# Mutational analysis of a nanobody against a SpoVG family protein

The target is a SpoVG family protein from Melioribacter roseus.

Target sequence: MKILRMSKVQSGGKTVAFFDIQTDDGIVIKGFRLVNGANGLFLSAPNEKGKDGKFYETVILPKEMKKELEKKAVDEYNR

Starting nanobody, numbered sequentially rather than by an antibody scheme: QVQLVESGGGLVQAGGSLRLSCAASGSTSSINRMGWYRQAPGKQRDFLAVIFDSGSTFYADSVKGRFTISRDNAKNTAYLQMNSLKVEDTAVYYCAASLDTGDEPDYWGQGTQVTVSS

Predicted structure:
Amino acid sequence: MKILRMSKVQSGGKTVAFFDIQTDDGIVIKGFRLVNGANGLFLSAPNEKGKDGKFYETVILPKEMKKELEKKAVDEYNR
Amino acid sequence: QVQLVESGGGLVQAGGSLRLSCAASGSTSSINRMGWYRQAPGKQRDFLAVIFDSGSTFYADSVKGRFTISRDNAKNTAYLQMNSLKVEDTAVYYCAASLDTGDEPDYWGQGTQVTVSS
């Protein structure tokens, strides 16, 4: 799994970067974000707004994969 | 179950330095990341820095360049090196540990007082 590109955000809310990934199988998944929340930086997976007005992840990563991706994204952000 | 114990707080003159330690015990192999926070009287708790089990770090803008987070994996201990301290840095400093991704830490220490005098 690798990060294809990262776009850093200079303005506005809590989101500090957008990025896309490519899985080892070659699938490209778009719409990942890094968020600087109240308790620091964390990974946010792609999501959509449901009819109830709440946001739901459209891509659900296994826990270990999400941890590794978060660390990779932080490293890319700091580059 | 993870227990966190902070140490190294105290009284320091403005412009001085102090190093905080956070010793983790229990199921420490499950820790994904450790962080430092602080809370001044009457204020909300502020994020300062985080270090991941990979060694990756991220800092709040307010402390970037003055504070350095590090870890000693053999001792299961995270450190916060604080340089060029200001009176505004006076607070109770907390260590926290997270097992997973996301916003909220899973475990918190009891805190250690840092007082910076002018």
């Amino acid at each position: 799994m690798k990060i294809l590109r990262m776009s850093k955000v200079q303005s506005g809310g809590k989101t500090v970067a957008f990025f896309d990934i490519q899985t080892d199988d070659g699938i490209v998944i778009k719409g990942f974000r890094l968020v600087n929340g109240a308790n620091g930086l964390f990974l946010s997976a792609p999501n959509e707004k449901g009819k109830d007005g709440k946001f739901y992840e459209t891509v659900i990563l296994p826990k270990e994969m999400k941890k590794e991706l978060e660390k990779k994204a932080v490293d890319e952000y700091n580059r | 179950q993870v227990q966190l114990v902070e140490s190294g707080g105290g009284l320091v003159q403005a412009g001085g330095s102090l190093r905080l330690s956070c010793a983790a015990s229990g199921s420490t192999s499950s820790i994904n990341r450790m962080g430092w926070y602080r809370q001044a009287p009457g204020k909300q708790r502020d994020f300062l820095a985080v270090i991941f089990d990979s060694g990756s770090t991220f800092y709040a803008d307010s402390v970037k360049g003055r504070f350095t987070i590090s870890r000693d994996n053999a001792k299961n201990t995270a450190y916060l090196q604080m340089n060029s301290l200001k009176v505004e840095d006076t607070a109770v400093y907390y260590c926290a540990a997270s097992l997973d991704t996301g916003d909220e830490p899973d475990y918190w220490g009891q805190g250690t007082q840092v007082t910076v005098s002018s």

All structures and effects on binding described here are computational predictions, and none has been measured in the laboratory.

## CDR3 and CDR2 along the helical face

The first mutant, T101->E, alters a CDR3 threonine of the binder that rests against target residues K66, K67 and E70. Its predicted affinity is far lower than that of the starting design, which serves as the baseline until a mutant improves on it. Glutamate keeps both lysine contacts but loses E70, possibly because the two carboxylates repel each other.

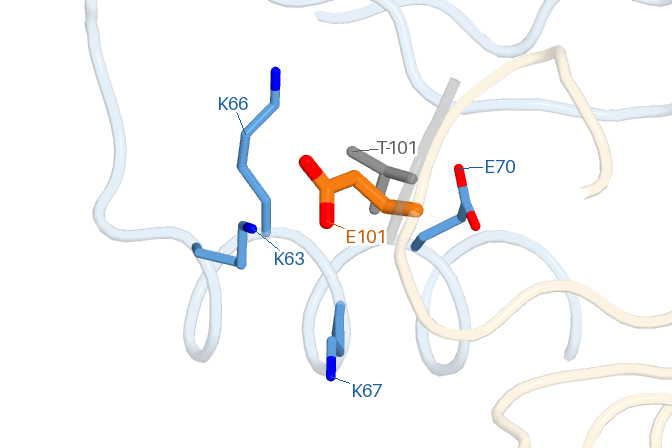
T101->E, with the old side chain in gray, the new one in orange and target residues K63, K66, K67 and E70 in blue. The close-ups each come from a single predicted structure, whose polar contacts are dashed; the discussion ignores those that don't recur across predictions.

T101->G removes the side chain that touches those same target residues. The predicted affinity is severely compromised, and the mutant cannot be placed on the target with confidence. Glycine probably both forfeits the packing and loosens the loop.

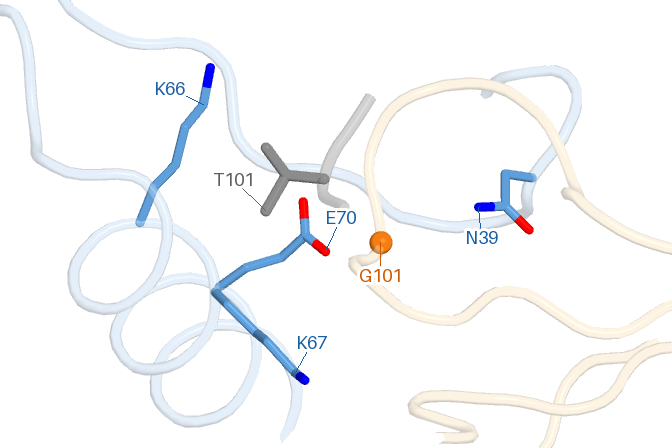
T101->G beside target residues N39, K66, K67 and E70.

In CDR2, S56->F replaces a serine that hydrogen-bonds to target D75. Assessed against the target, this mutant shows a large loss in predicted affinity. No reliable bound arrangement emerges. Phenylalanine cannot supply the hydrogen bond, and its ring may be too bulky to sit so near the helix.

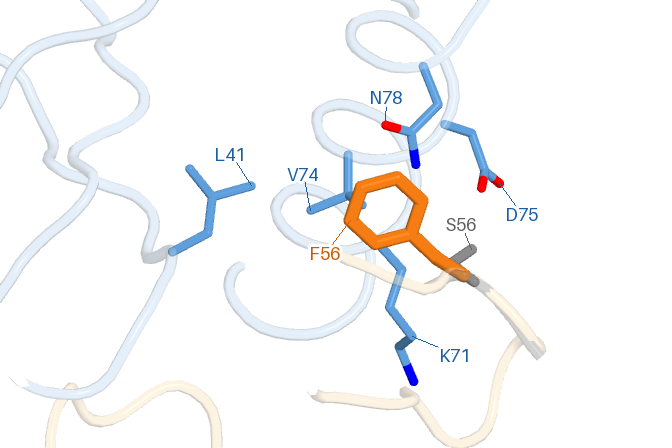
The S56->F mutant superimposed on the baseline pose, with target residues L41, K71, V74, D75 and N78.

## CDR3 near target N39 and F42

G102->E adds a side chain where the binder only grazes target F42 and E70. The computed affinity appears about the same as the baseline's, and the mutation is not kept. The glutamate finds no stable partner. Binder D103 gains packing against target N39, while binder D100 loses its contacts with K63 and its packing on K67, changes that may offset each other.

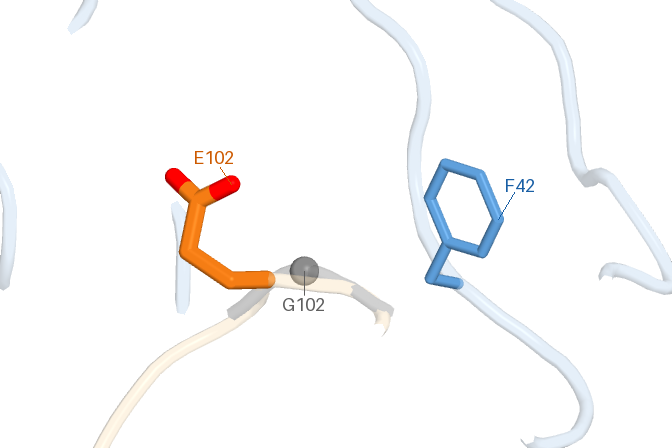
G102->E beside target F42.

P105->V exchanges a proline that lies against target N39. Predicted affinity is essentially unaltered, so proline stays. Valine only brushes N39, but binder D103 now packs against target G37 and N39 and hydrogen-bonds to the backbone of A38, which may compensate.

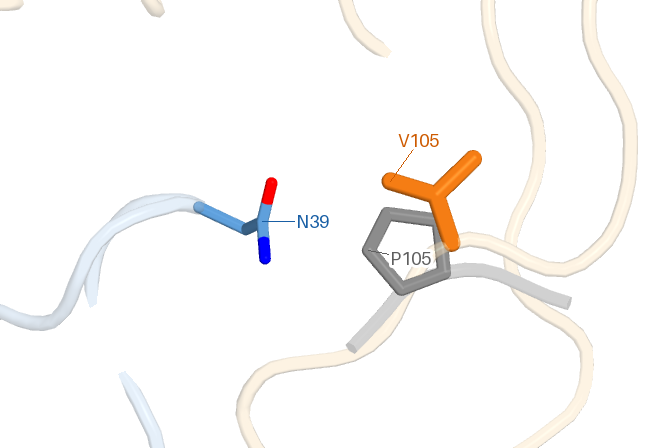
P105->V beside target N39.

D103->Q changes a residue that packs against target F42 and hydrogen-bonds to N39 through its own backbone. The mutant registers a loss in computed affinity. Glutamine retains only the F42 contact, and binder S54 and P105 cease to pack against target K71 and N39, respectively. The longer, neutral side chain may shift how the binder sits.

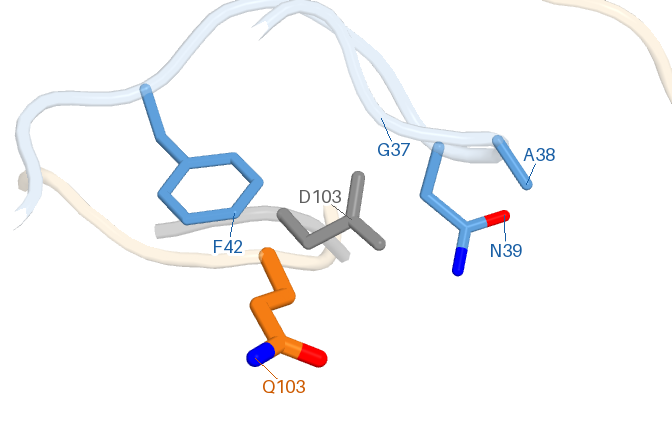
D103->Q with target residues G37, A38, N39 and F42.

## The CDR1 periphery and the polar contacts

T28->I affects a CDR1 threonine that has no persistent contact with the target. Predicted affinity is higher than that of the starting design, and this mutant becomes the baseline. Isoleucine likewise makes no lasting contact, and the backbone hydrogen bond from binder D103 to target N39 disappears. The contacts do not explain the gain.

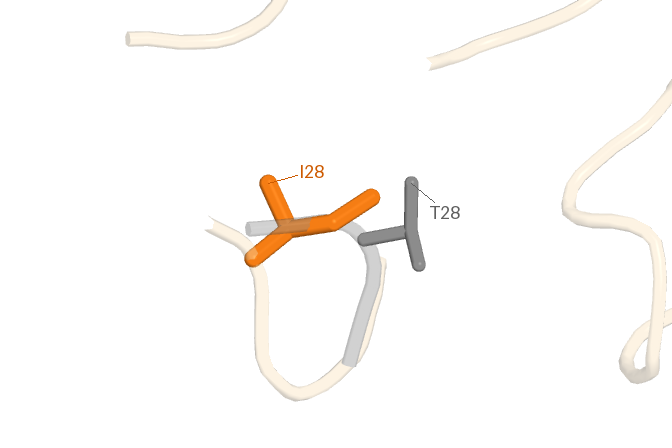
T28->I, with the earlier binder superimposed on the new pose and no target residue near enough to draw.

In CDR3, E104->S shortens a residue that hydrogen-bonds to target N39. The modelled affinity is improved, and the mutation joins I28 in the baseline. Serine packs against N39 without the former hydrogen bond, which suggests that a small, uncharged side chain suits this target loop better than a carboxylate does.

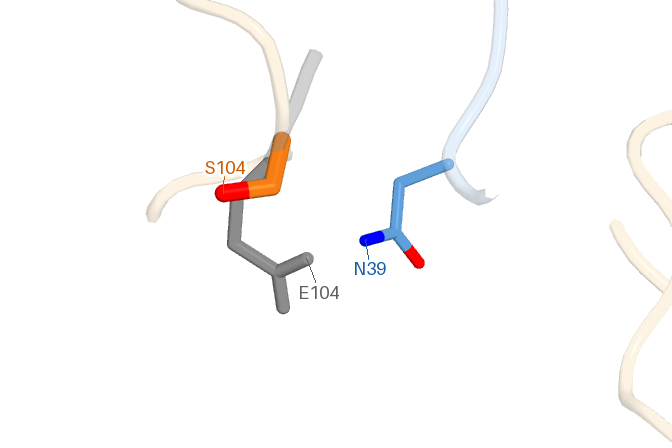
E104->S beside target N39.

S56->T adds a methyl group to the serine that bonds to target D75. The prediction shows no appreciable change in affinity, and serine is retained. Threonine preserves the hydrogen bond and adds packing against target V74 and D75. Taken with the phenylalanine mutant, this suggests that a small side chain with a hydroxyl is sufficient here.

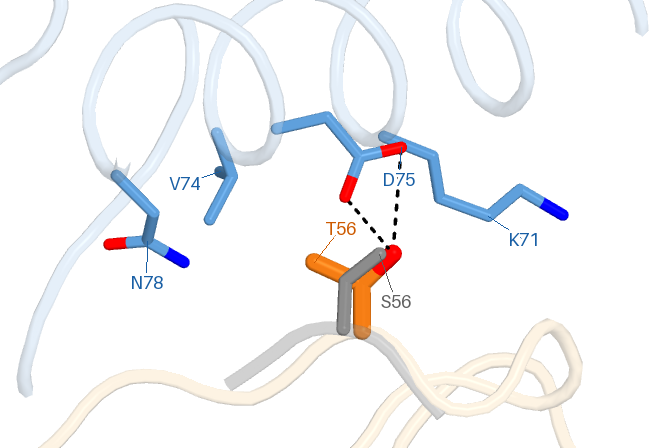
S56->T with target residues K71, V74, D75 and N78.

## Small side chains in CDR3 and CDR2

T101->N puts an amide in place of the threonine lying against target K66, K67 and E70. Relative to the baseline, the expected affinity is lower. Asparagine touches only K66, so polarity alone seems a poor substitute for threonine's compact, branched shape.

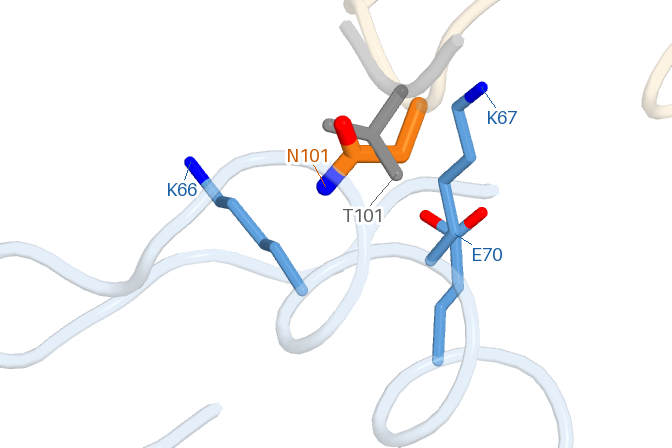
T101->N with target residues K66, K67 and E70.

S104->D places an acid where serine rests against target N39. Predicted affinity is heavily compromised. Aspartate nevertheless hydrogen-bonds to N39, binder D103 gains contacts with target G37 and the N39 backbone, and binder S54 packs against target K71. These additions do not account for the loss. Since both glutamate and aspartate fare worse than serine, negative charge may be costly here, perhaps because the binder's acidic D103 is adjacent.

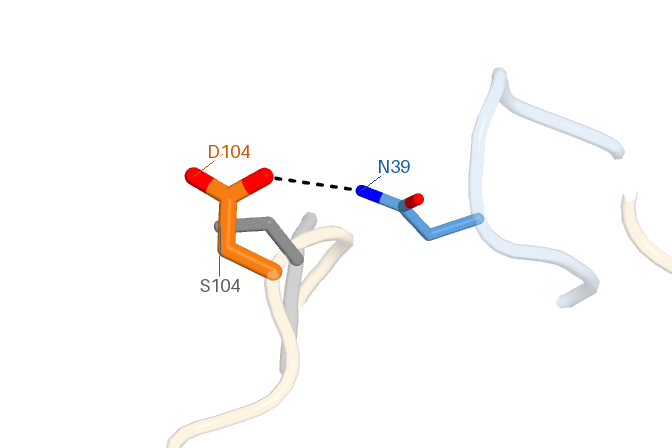
S104->D beside target N39.

S54->A removes the hydroxyl from a CDR2 serine that only skims target K71. Evaluated against the target, the mutant shows a loss in modelled affinity. Alanine makes equally marginal contact, and binder S104 gains a hydrogen bond to target N39, so the interface offers no clear cause. The hydroxyl may help to shape or solvate the loop.

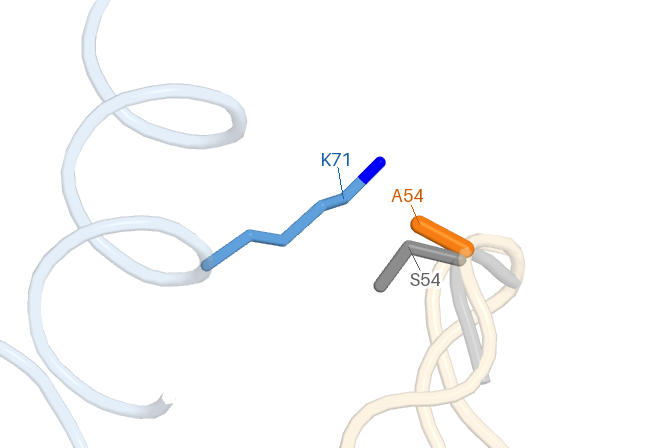
S54->A beside target K71.

T101->D introduces a short acid at the threonine that contacts target K66, K67 and E70. Its computed affinity falls below the baseline's. Aspartate packs against both lysines and forms a salt bridge with K66, and binder N32 gains a hydrogen bond to target K71, but the E70 contact is lost. As with the other replacements, threonine's fit appears to matter, and charge pairing does not make up for it.

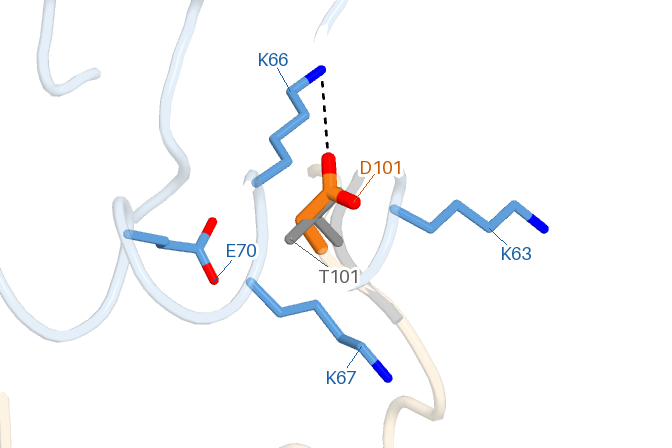
T101->D with target residues K63, K66, K67 and E70.

G102->E is now made in the baseline carrying I28 and S104, where the glycine lightly touches target F42. Predicted affinity is compromised. Glutamate again has no steady partner, and although binder S104 gains a hydrogen bond to target N39, binder D100 loses its salt bridge to K67. In both backgrounds the mutation costs D100 contacts, which suggests that it disturbs the loop.

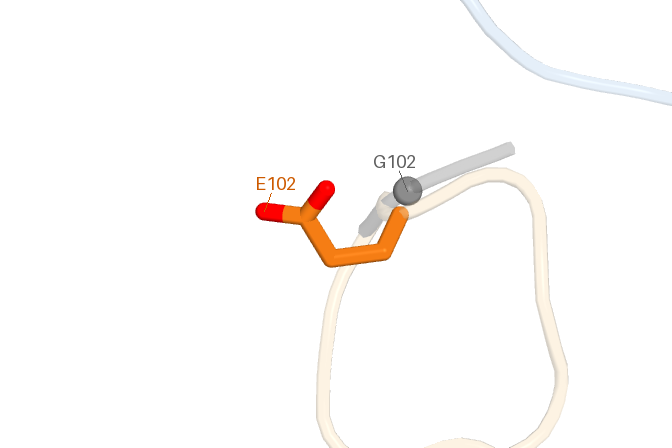
G102->E, with no target residue close enough to be shown.

## CDR1 against target K67 and E70

N32->Y substitutes an aromatic ring for an asparagine that packs against target K67. The mutant shows a gain in predicted affinity and becomes the baseline. Tyrosine lies against target K67, E70 and K71, and hydrogen-bonds to E70 and the K67 backbone. Its ring probably suits the aliphatic stems of these long side chains while its hydroxyl serves polar partners. Elsewhere, binder D100 trades its K67 salt bridge for packing, binder T101 gives up E70, and binder S104 gains a hydrogen bond to target N39.

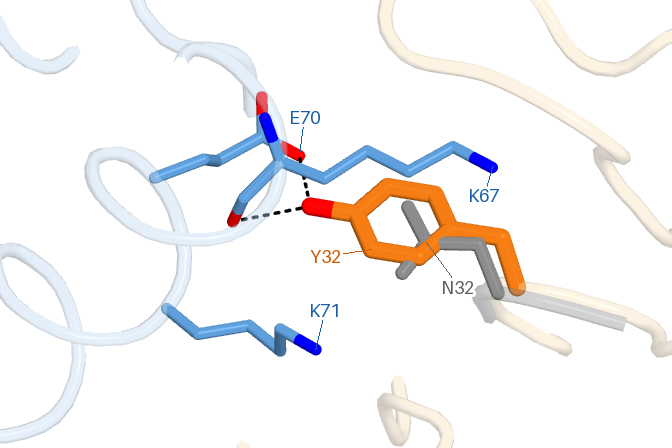
N32->Y with target residues K67, E70 and K71.

R33->K exchanges the arginine that forms a salt bridge with target E70. The predicted affinity seems about the same as the baseline's, and arginine stays. Lysine keeps the salt bridge and adds a hydrogen bond to the backbone of target L41, while binder Y32 stops packing against E70. The positive charge probably matters more than the group that carries it.

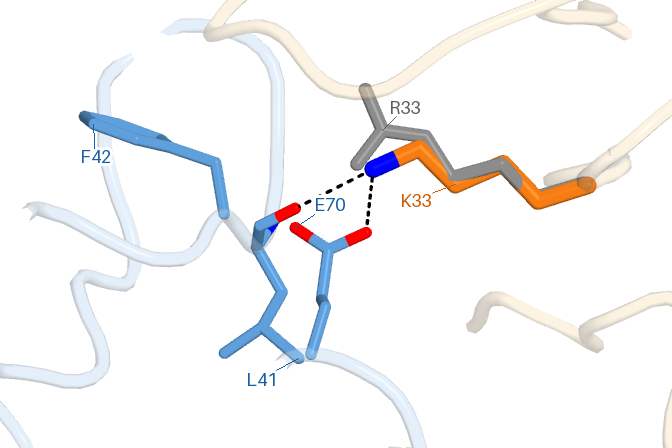
R33->K with target residues L41, F42 and E70.

## The interface as a whole

The best design carries T28->I/N32->Y/E104->S. It is predicted to bind far better than the starting nanobody, and its interface is modelled with confidence.

Final sequence: QVQLVESGGGLVQAGGSLRLSCAASGSISSIYRMGWYRQAPGKQRDFLAVIFDSGSTFYADSVKGRFTISRDNAKNTAYLQMNSLKVEDTAVYYCAASLDTGDSPDYWGQGTQVTVSS

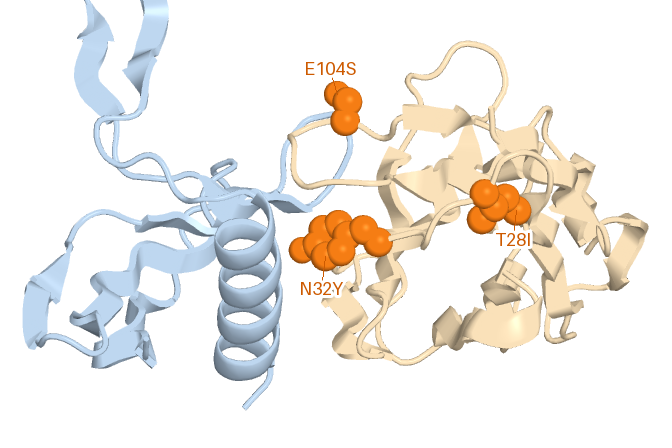
The final complex, with the target in pale blue, the binder in pale orange and the side chains that differ from the start as orange spheres.

The predictions favor a binder that engages both the target's helical face, from K63 to N78, and the loop and strand from N39 to F42. On the helix, they favor tyrosine at binder position 32, a positive charge at 33 opposite target E70, serine or threonine at 56 opposite D75, and threonine at 101 against K66 and K67. Binder F52 and F58 supply further aromatic packing, and D53 and D100 pair with target K71 and K63, although these positions are untested by mutation.

Around target N39 and G40, the binder's framework residues Y37, R45 and F47 make contact, and small, neutral serine is preferred at 104. Binder D103, which rests on target F42, is better kept than changed to glutamine. Isoleucine at binder position 28 and serine at 54 are also favored, for reasons the contacts do not reveal.

The predictions argue against a bulky ring at binder position 56, an acid at 104, glutamate at 102, and glycine, asparagine or either acid at 101. Although the helical face presents several lysines, no added negative charge improves predicted binding, and the target appears to prefer side chains that fit closely along those lysines.